Designing a minibinder against a Symploca DUF4189 protein

The target was a DUF4189 domain-containing protein from an unclassified Symploca, and the sequence used may be a single domain of it.

Target sequence: MDKLTPFCLATTLLAVATPAALAGNATNSPLDCQESGDTIQLMGSSDPSTKTEIFRWEKNIFPGDSAENLCEQTIENLTAAVSYGEVGEENFYLRIAKNAGVNNLCLATIDSECRRILFELLPNQTQPVEAYLKRKYSVASATDERGFERGSYRVRSRFLFWQQ

Starting minibinder: QPPPFSQFDALIWLLARLRRKVKRLKERLRRSKGGEGGREARRRLRRLRRFLLEVANQHPNPEVRELARQLLALLDQ

A model of the two together, with the target as the first chain:
Amino acid sequence: MDKLTPFCLATTLLAVATPAALAGNATNSPLDCQESGDTIQLMGSSDPSTKTEIFRWEKNIFPGDSAENLCEQTIENLTAAVSYGEVGEENFYLRIAKNAGVNNLCLATIDSECRRILFELLPNQTQPVEAYLKRKYSVASATDERGFERGSYRVRSRFLFWQQ
Amino acid sequence: QPPPFSQFDALIWLLARLRRKVKRLKERLRRSKGGEGGREARRRLRRLRRFLLEVANQHPNPEVRELARQLLALLDQ
Repeated sequence: MDKLTPFCLATTLLAVATPAALAGNATNSPLDCQESGDTIQLMGSSDPSTKTEIFRWEKNIFPGDSAENLCEQTIENLTAAVSYGEVGEENFYLRIAKNAGVNNLCLATIDSECRRILFELLPNQTQPVEAYLKRKYSVASATDERGFERGSYRVRSRFLFWQQ
Repeated sequence: QPPPFSQFDALIWLLARLRRKVKRLKERLRRSKGGEGGREARRRLRRLRRFLLEVANQHPNPEVRELARQLLALLDQ
């Protein structure tokens, strides 16, 4: 256990971030991948004691290590979106959008059907994922993007970040 | 009371995680000797490099830009 070198570097990085980031578990992500039976779940939290499923991959649809890898990729992409301010303060949207003939699950905004790609969908994965989203989330209100091939599904931003 | 997790916290967390991933992928590339595992590791490293370049060049916070540059140096060793 090397406490001097990592601690000095971590302290320098945290001191640059914010004083509040140093107050406790400031570097802990609200996002986590969790295995539950035949699924991999992306869990988010609005506080350390409460976990909510944001998305899940069925292993029979996402075989081998793909479900786990895609969950980790999605955490990275959502976290990147937070870091760039691409996630609204109240809500963000999930949407299947086609780019160059390939469907992707995307983080969307009111103005963009795909602000950031989360992961690519194979042809046999697209309908099951959309069915899951329809069961899990409300379609965006009267601003439904009916001119797009797929609906937008509203998710609370506080599962990805929060400030006091 | 739970600690906050801000936009800056998110990026610092992500960069730390990516540092570990860069090290893992470079080791996999070194050990694969050109097999399929090496080609996949190389593809993943190229995607990480592109992301880190974006951060190093475009992130509004200079400390974050410097951290991204350090990861690019690690990747390019």

Every structure here was computed, not measured, as was every verdict on whether a mutation helped binding, hurt it or left it alone.

1. K21->Y sharply reduced predicted binding. In the starting design, which served as the first parent, K21 sat on the binder's first helix and formed a salt bridge with E76 on a target helix. With tyrosine there, the binder could not be placed on the target with confidence. The likely reason is that a neutral, bulky ring cannot replace a flexible, positively charged side chain opposite a glutamate.

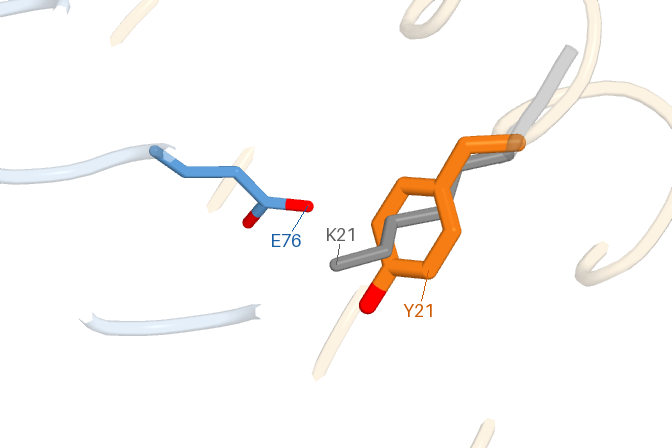
K21->Y beside target E76, with the variant laid onto the parent's pose, the old side chain in gray, the new one in orange and the target residue in blue. These views use one predicted model apiece and draw its polar contacts as dashes; the discussion ignores those that don't recur across predictions.

2. With L18->K, predicted binding was again greatly reduced. L18, on the first helix, had only grazed target E76, and the lysine variant had no reliable pose. A positive charge near a glutamate looks attractive, and the loss of such a faint contact does not explain the result. The leucine may have mattered more for holding the binder's own helices together.

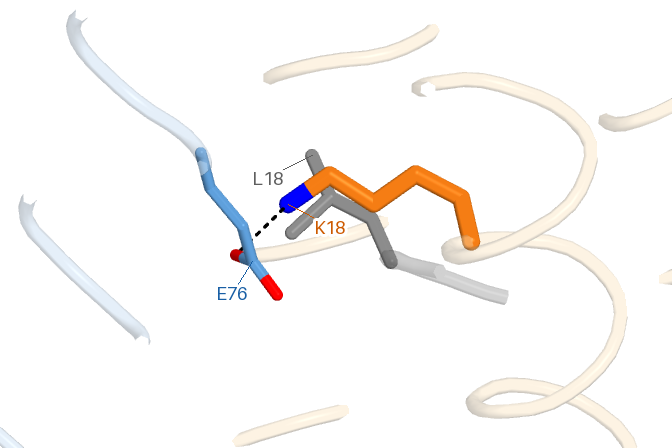
The L18->K mutation near target E76.

3. Q1->L left predicted binding essentially unchanged. This residue lay at the tip of the binder's N-terminal loop, and neither glutamine nor leucine made a lasting contact with the target. The modelled pose moved, but the added hydrophobic group apparently found nothing to rest against. The parent kept Q1.

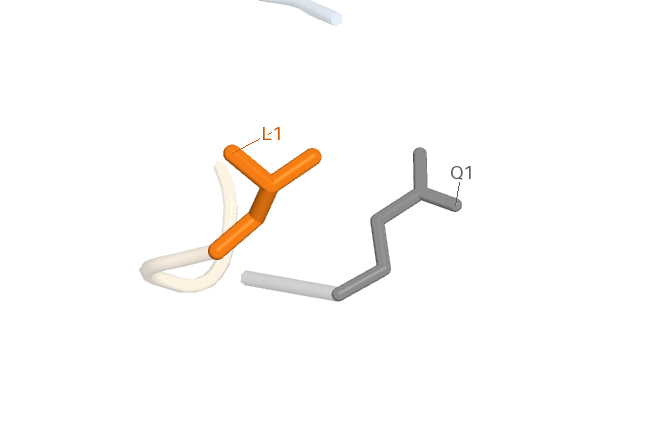
Q1->L with the parent laid onto the new pose, and no target residue close enough to be drawn.

4. Predicted binding was much reduced by E54->Y. E54, on the binder's second helix, had rested against target Y84, and the mutation left no dependable model of the complex. Two tyrosines can stack, but nothing suggested that these did. Target R116 was also nearby, so the swap may have removed a useful negative charge while crowding the site with a ring.

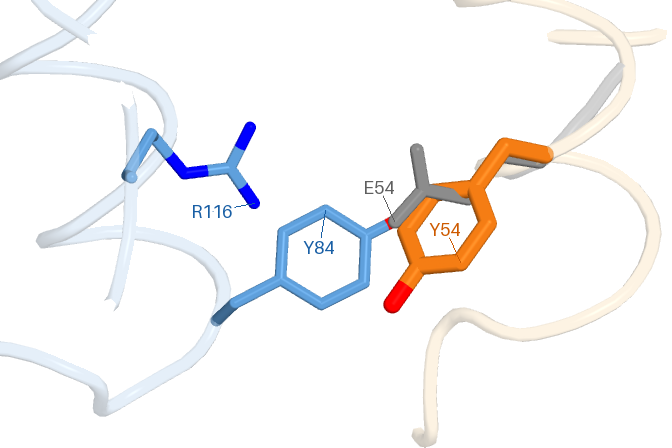
E54->Y with target Y84 and R116, the variant laid onto the parent's pose.

5. F51->I reduced predicted binding. The phenylalanine had reached from the second helix to target A80, whereas the isoleucine variant settled into no clear pose. Both side chains are hydrophobic, which pointed to shape as the problem. Isoleucine branches right next to the backbone, and that may have fitted poorly at this spot in the helix.

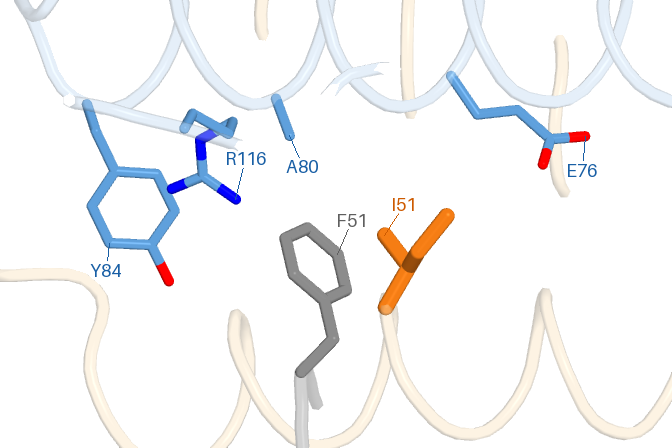
F51->I among target E76, A80, Y84 and R116.

6. L18->P caused a large reduction in predicted binding. The leucine's light touch on target E76 gave way to an uncertain pose. Proline lacks the backbone NH that a helix needs for hydrogen bonding, so it probably distorted the first helix, which carried much of the interface. Together with the lysine result, this suggested that L18 had a structural role beyond its small target contact.

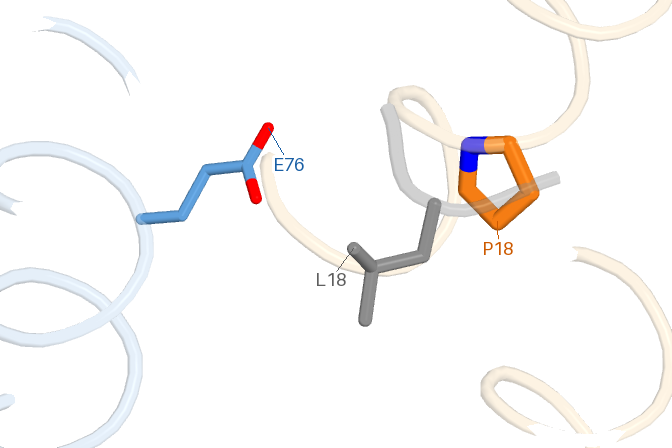
The L18->P mutation near target E76.

7. After L11->V, predicted binding was about the same. Leucine at this first-helix position had leaned on target S83, and valine did so too, although the pose shifted. The full bulk of leucine therefore seemed unnecessary against a small, polar serine. With nothing gained, the parent retained L11.

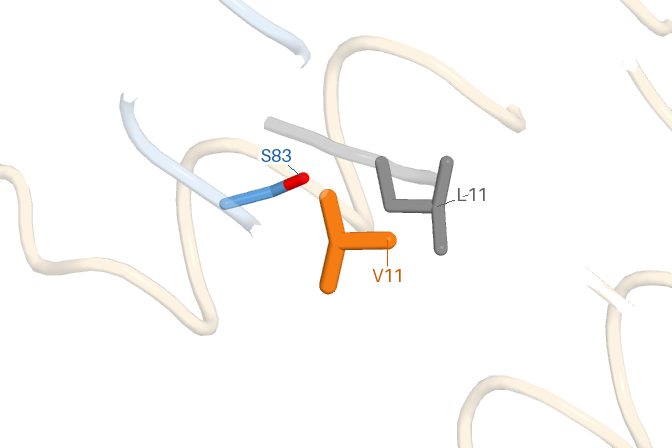
The L11->V mutation opposite target S83.

8. Q7->L reduced predicted binding severely. Q7, early in the first helix, had lain against target V82, and the leucine variant could not be positioned reliably. Leucine would seem a natural partner for valine, so that contact offers no explanation. Possibly the polar amide was better suited to the exposed backbone around target S83 and G85.

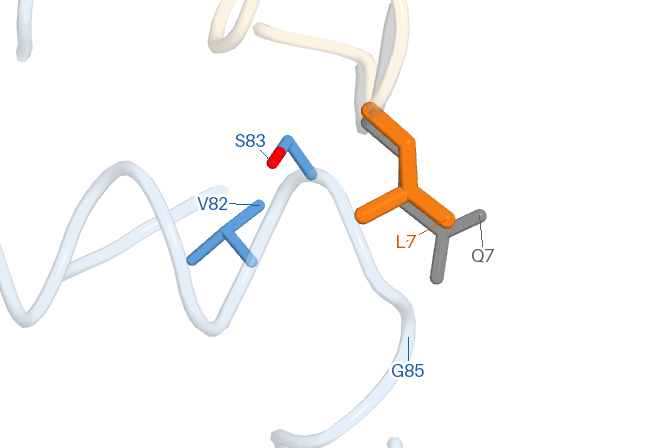
Q7->L with target V82, S83 and G85, the variant laid onto the parent's pose.

9. L11->S greatly improved predicted binding. Where leucine had simply pressed against target S83, serine formed a hydrogen bond with it. Binder H59 also gained a hydrogen bond to S83, and binder R19 met target L22. Some packing disappeared: binder F5 with target W162, L14 with T79, and F51 with A80. Since valine had made no difference, the benefit probably came from giving the S83 hydroxyl a polar partner, more than from trimming the side chain. This variant became the parent.

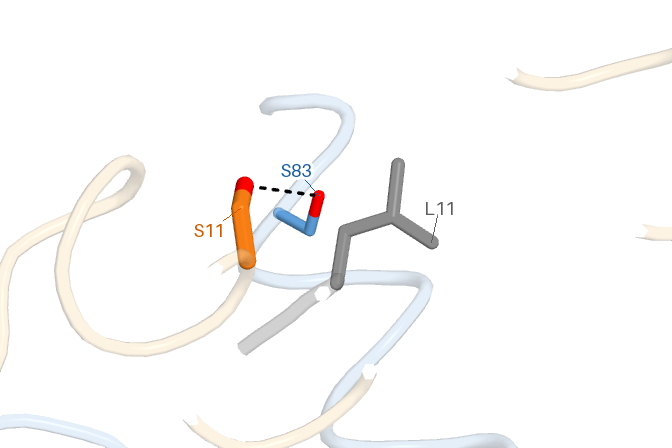
The L11->S mutation opposite target S83.

10. S11->N brought no real change in predicted binding. Asparagine preserved the hydrogen bond to target S83. Elsewhere, binder Q7 gained a hydrogen bond to the S83 backbone, and W13 came to rest on target E76 while L14 lost touch with it. Two different polar residues performing alike supported the idea that hydrogen bonding was what counted here. Serine stayed in the parent.

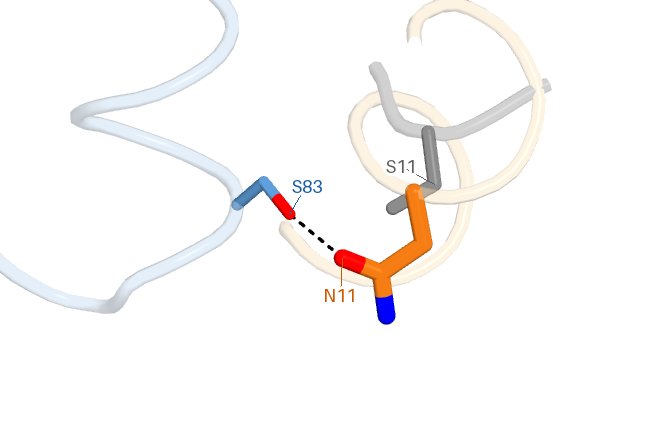
The S11->N mutation opposite target S83.

11. Predicted binding was improved by F51->L. In this parent, F51 no longer had a consistent target contact, and leucine restored only a faint one with A80. Binder P4 picked up target Q163, L18 packed against E76, and the salt bridge to target E72 passed from binder R17 to K21. The gain may thus have come from letting the helices settle better on the target. Leucine is more compact than phenylalanine and suits a helix better than isoleucine, though isoleucine had been tried in a different parent. L51 was carried forward alongside S11.

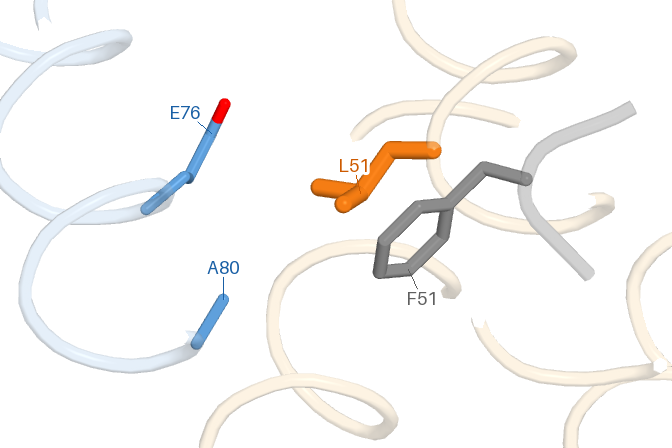
F51->L near target E76 and A80.

12. A10->S led to much reduced predicted binding. The first-helix alanine had nestled against target V82 and S83. Serine still touched V82 and made a hydrogen bond to the S83 backbone, but the pose moved. Binder P4 slid from target Q163 to Q164, Q7 lost G85, and new backbone hydrogen bonds joined binder F5 to target W162 and V55 to Y84. These extra bonds did not rescue the design. A plausible reading is that this snug spot suited a methyl group, and that burying a hydroxyl cost more than it returned.

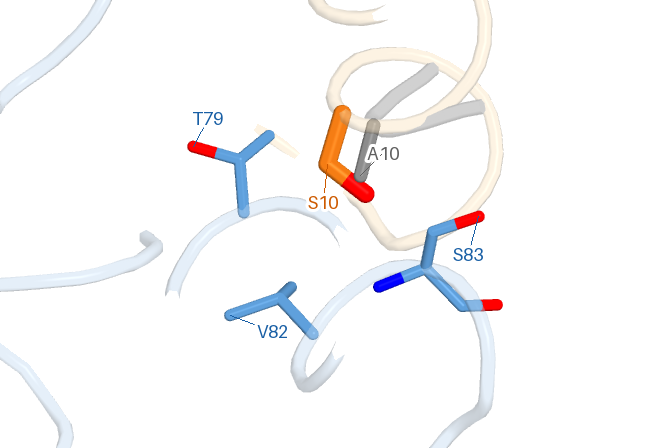
A10->S with target T79, V82 and S83.

13. D9->A improved predicted binding. The aspartate, on the first helix, had made no persistent target contact, while alanine packed against W162 in the target's C-terminal loop. The pose shifted, and binder P2 landed on target V82, G85 and V87. In exchange, binder P4 left target Q163, Q7 left G85 and L18 left E76. Removing a charge probably allowed the tryptophan's nonpolar face to approach, and alanine may also have steadied the helix. A9 joined S11 and L51 in the parent.

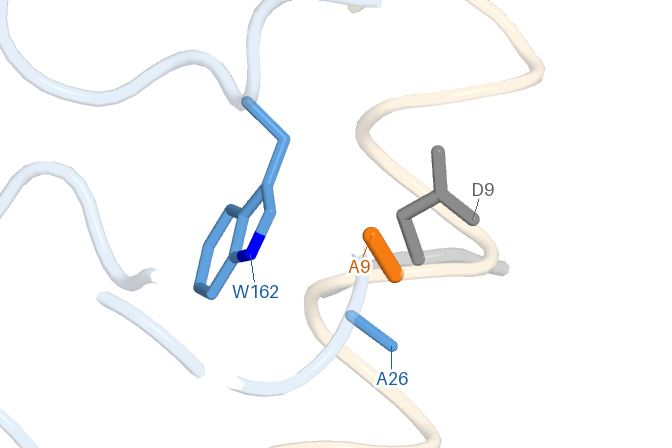
D9->A near target A26 and W162.

14. W13->D produced a steep reduction in predicted binding. From the middle of the first helix, the tryptophan had spanned target A26, S29, I75, T79 and W162, linking stretches far apart in sequence. With aspartate, no trustworthy pose remained. A short, charged side chain presumably left this largely nonpolar site unfilled and was costly to bury in it.

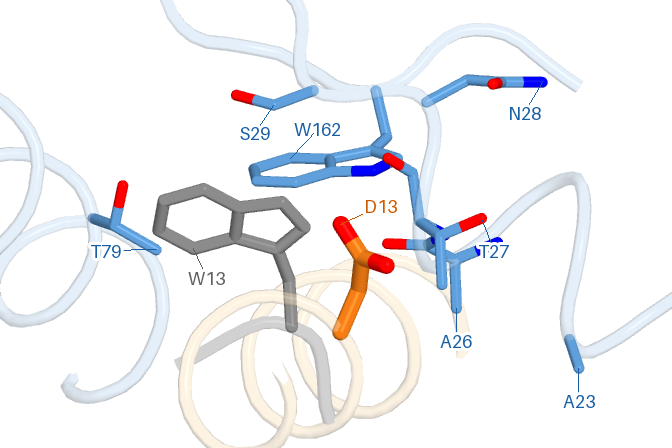
W13->D with the main surrounding target residues A26, S29, T79 and W162, the variant laid onto the parent's pose.

15. With A9->L, predicted binding was reduced. Leucine touched target W162 just as alanine had, but binder F5 lost its hold on that tryptophan and R47 lost its salt bridge to target E76. New contacts of binder Q7 with target G85, L18 with E76 and E40 with N69 did not make up the difference. Since alanine outdid both aspartate and leucine, the position seemed to call for something small as well as nonpolar. The parent kept A9.

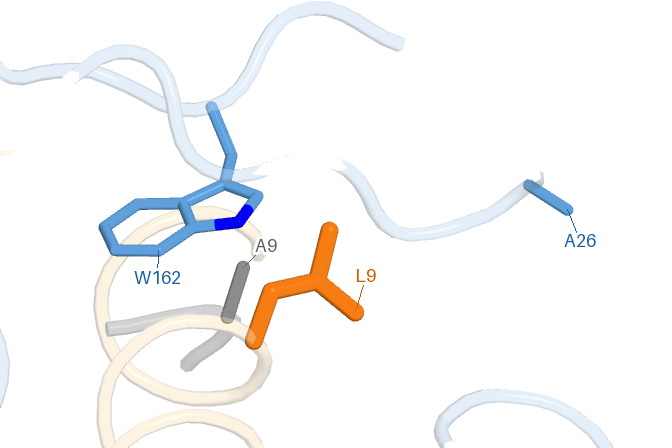
A9->L near target A26 and W162.

The best design overall came from trial 13 and carried D9->A/L11->S/F51->L. Its predicted binding was greatly improved over the start, and its interface was modelled with confidence.

Final minibinder: QPPPFSQFAASIWLLARLRRKVKRLKERLRRSKGGEGGREARRRLRRLRRLLLEVANQHPNPEVRELARQLLALLDQ

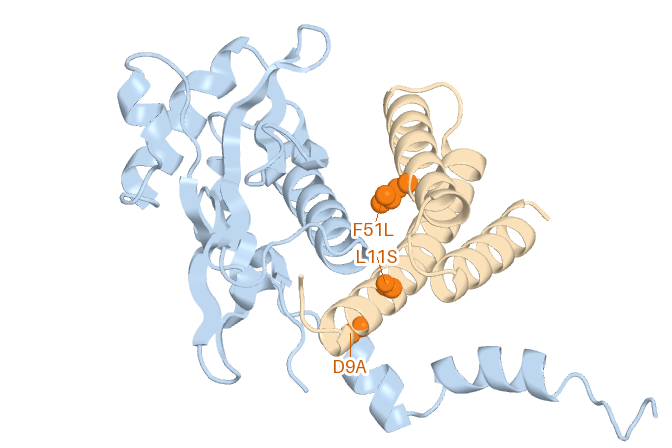
The final complex, with the target in pale blue, the binder in pale orange and the side chains changed from the start as orange spheres.

For this target, the predictions favored a nonpolar center on the binder's first helix. That meant a large aromatic residue, W13, against target I75, T79 and W162, with small alanines at binder positions 9 and 10 beside W162 and V82. Next door, binder position 11 did best with serine or asparagine, either of which could hydrogen bond to target S83.

Around that center, the modelled interface relied on complementary charges. Binder R17, K21 and R47 paired with target E76, and R17 also reached E72. Binder E54 formed a salt bridge with target R116 and a hydrogen bond with Y84. Binder P2, P3, F5 and S6 engaged the target's C-terminal loop, while H59 and P60 sat by S83 and Y84. Of these residues, only K21 and E54 were tested by mutation.

The predictions also favored leucine at binder positions 18 and 51 and glutamine at 7, despite their modest direct contacts. They argued against tyrosine in place of K21 or E54, aspartate at 9 or 13, leucine at 7 or 9, serine at 10, lysine or proline at 18, and isoleucine at 51. An added hydrogen bond or a larger hydrophobic group was no guarantee of better predicted binding, because each had to suit the patch of target it faced.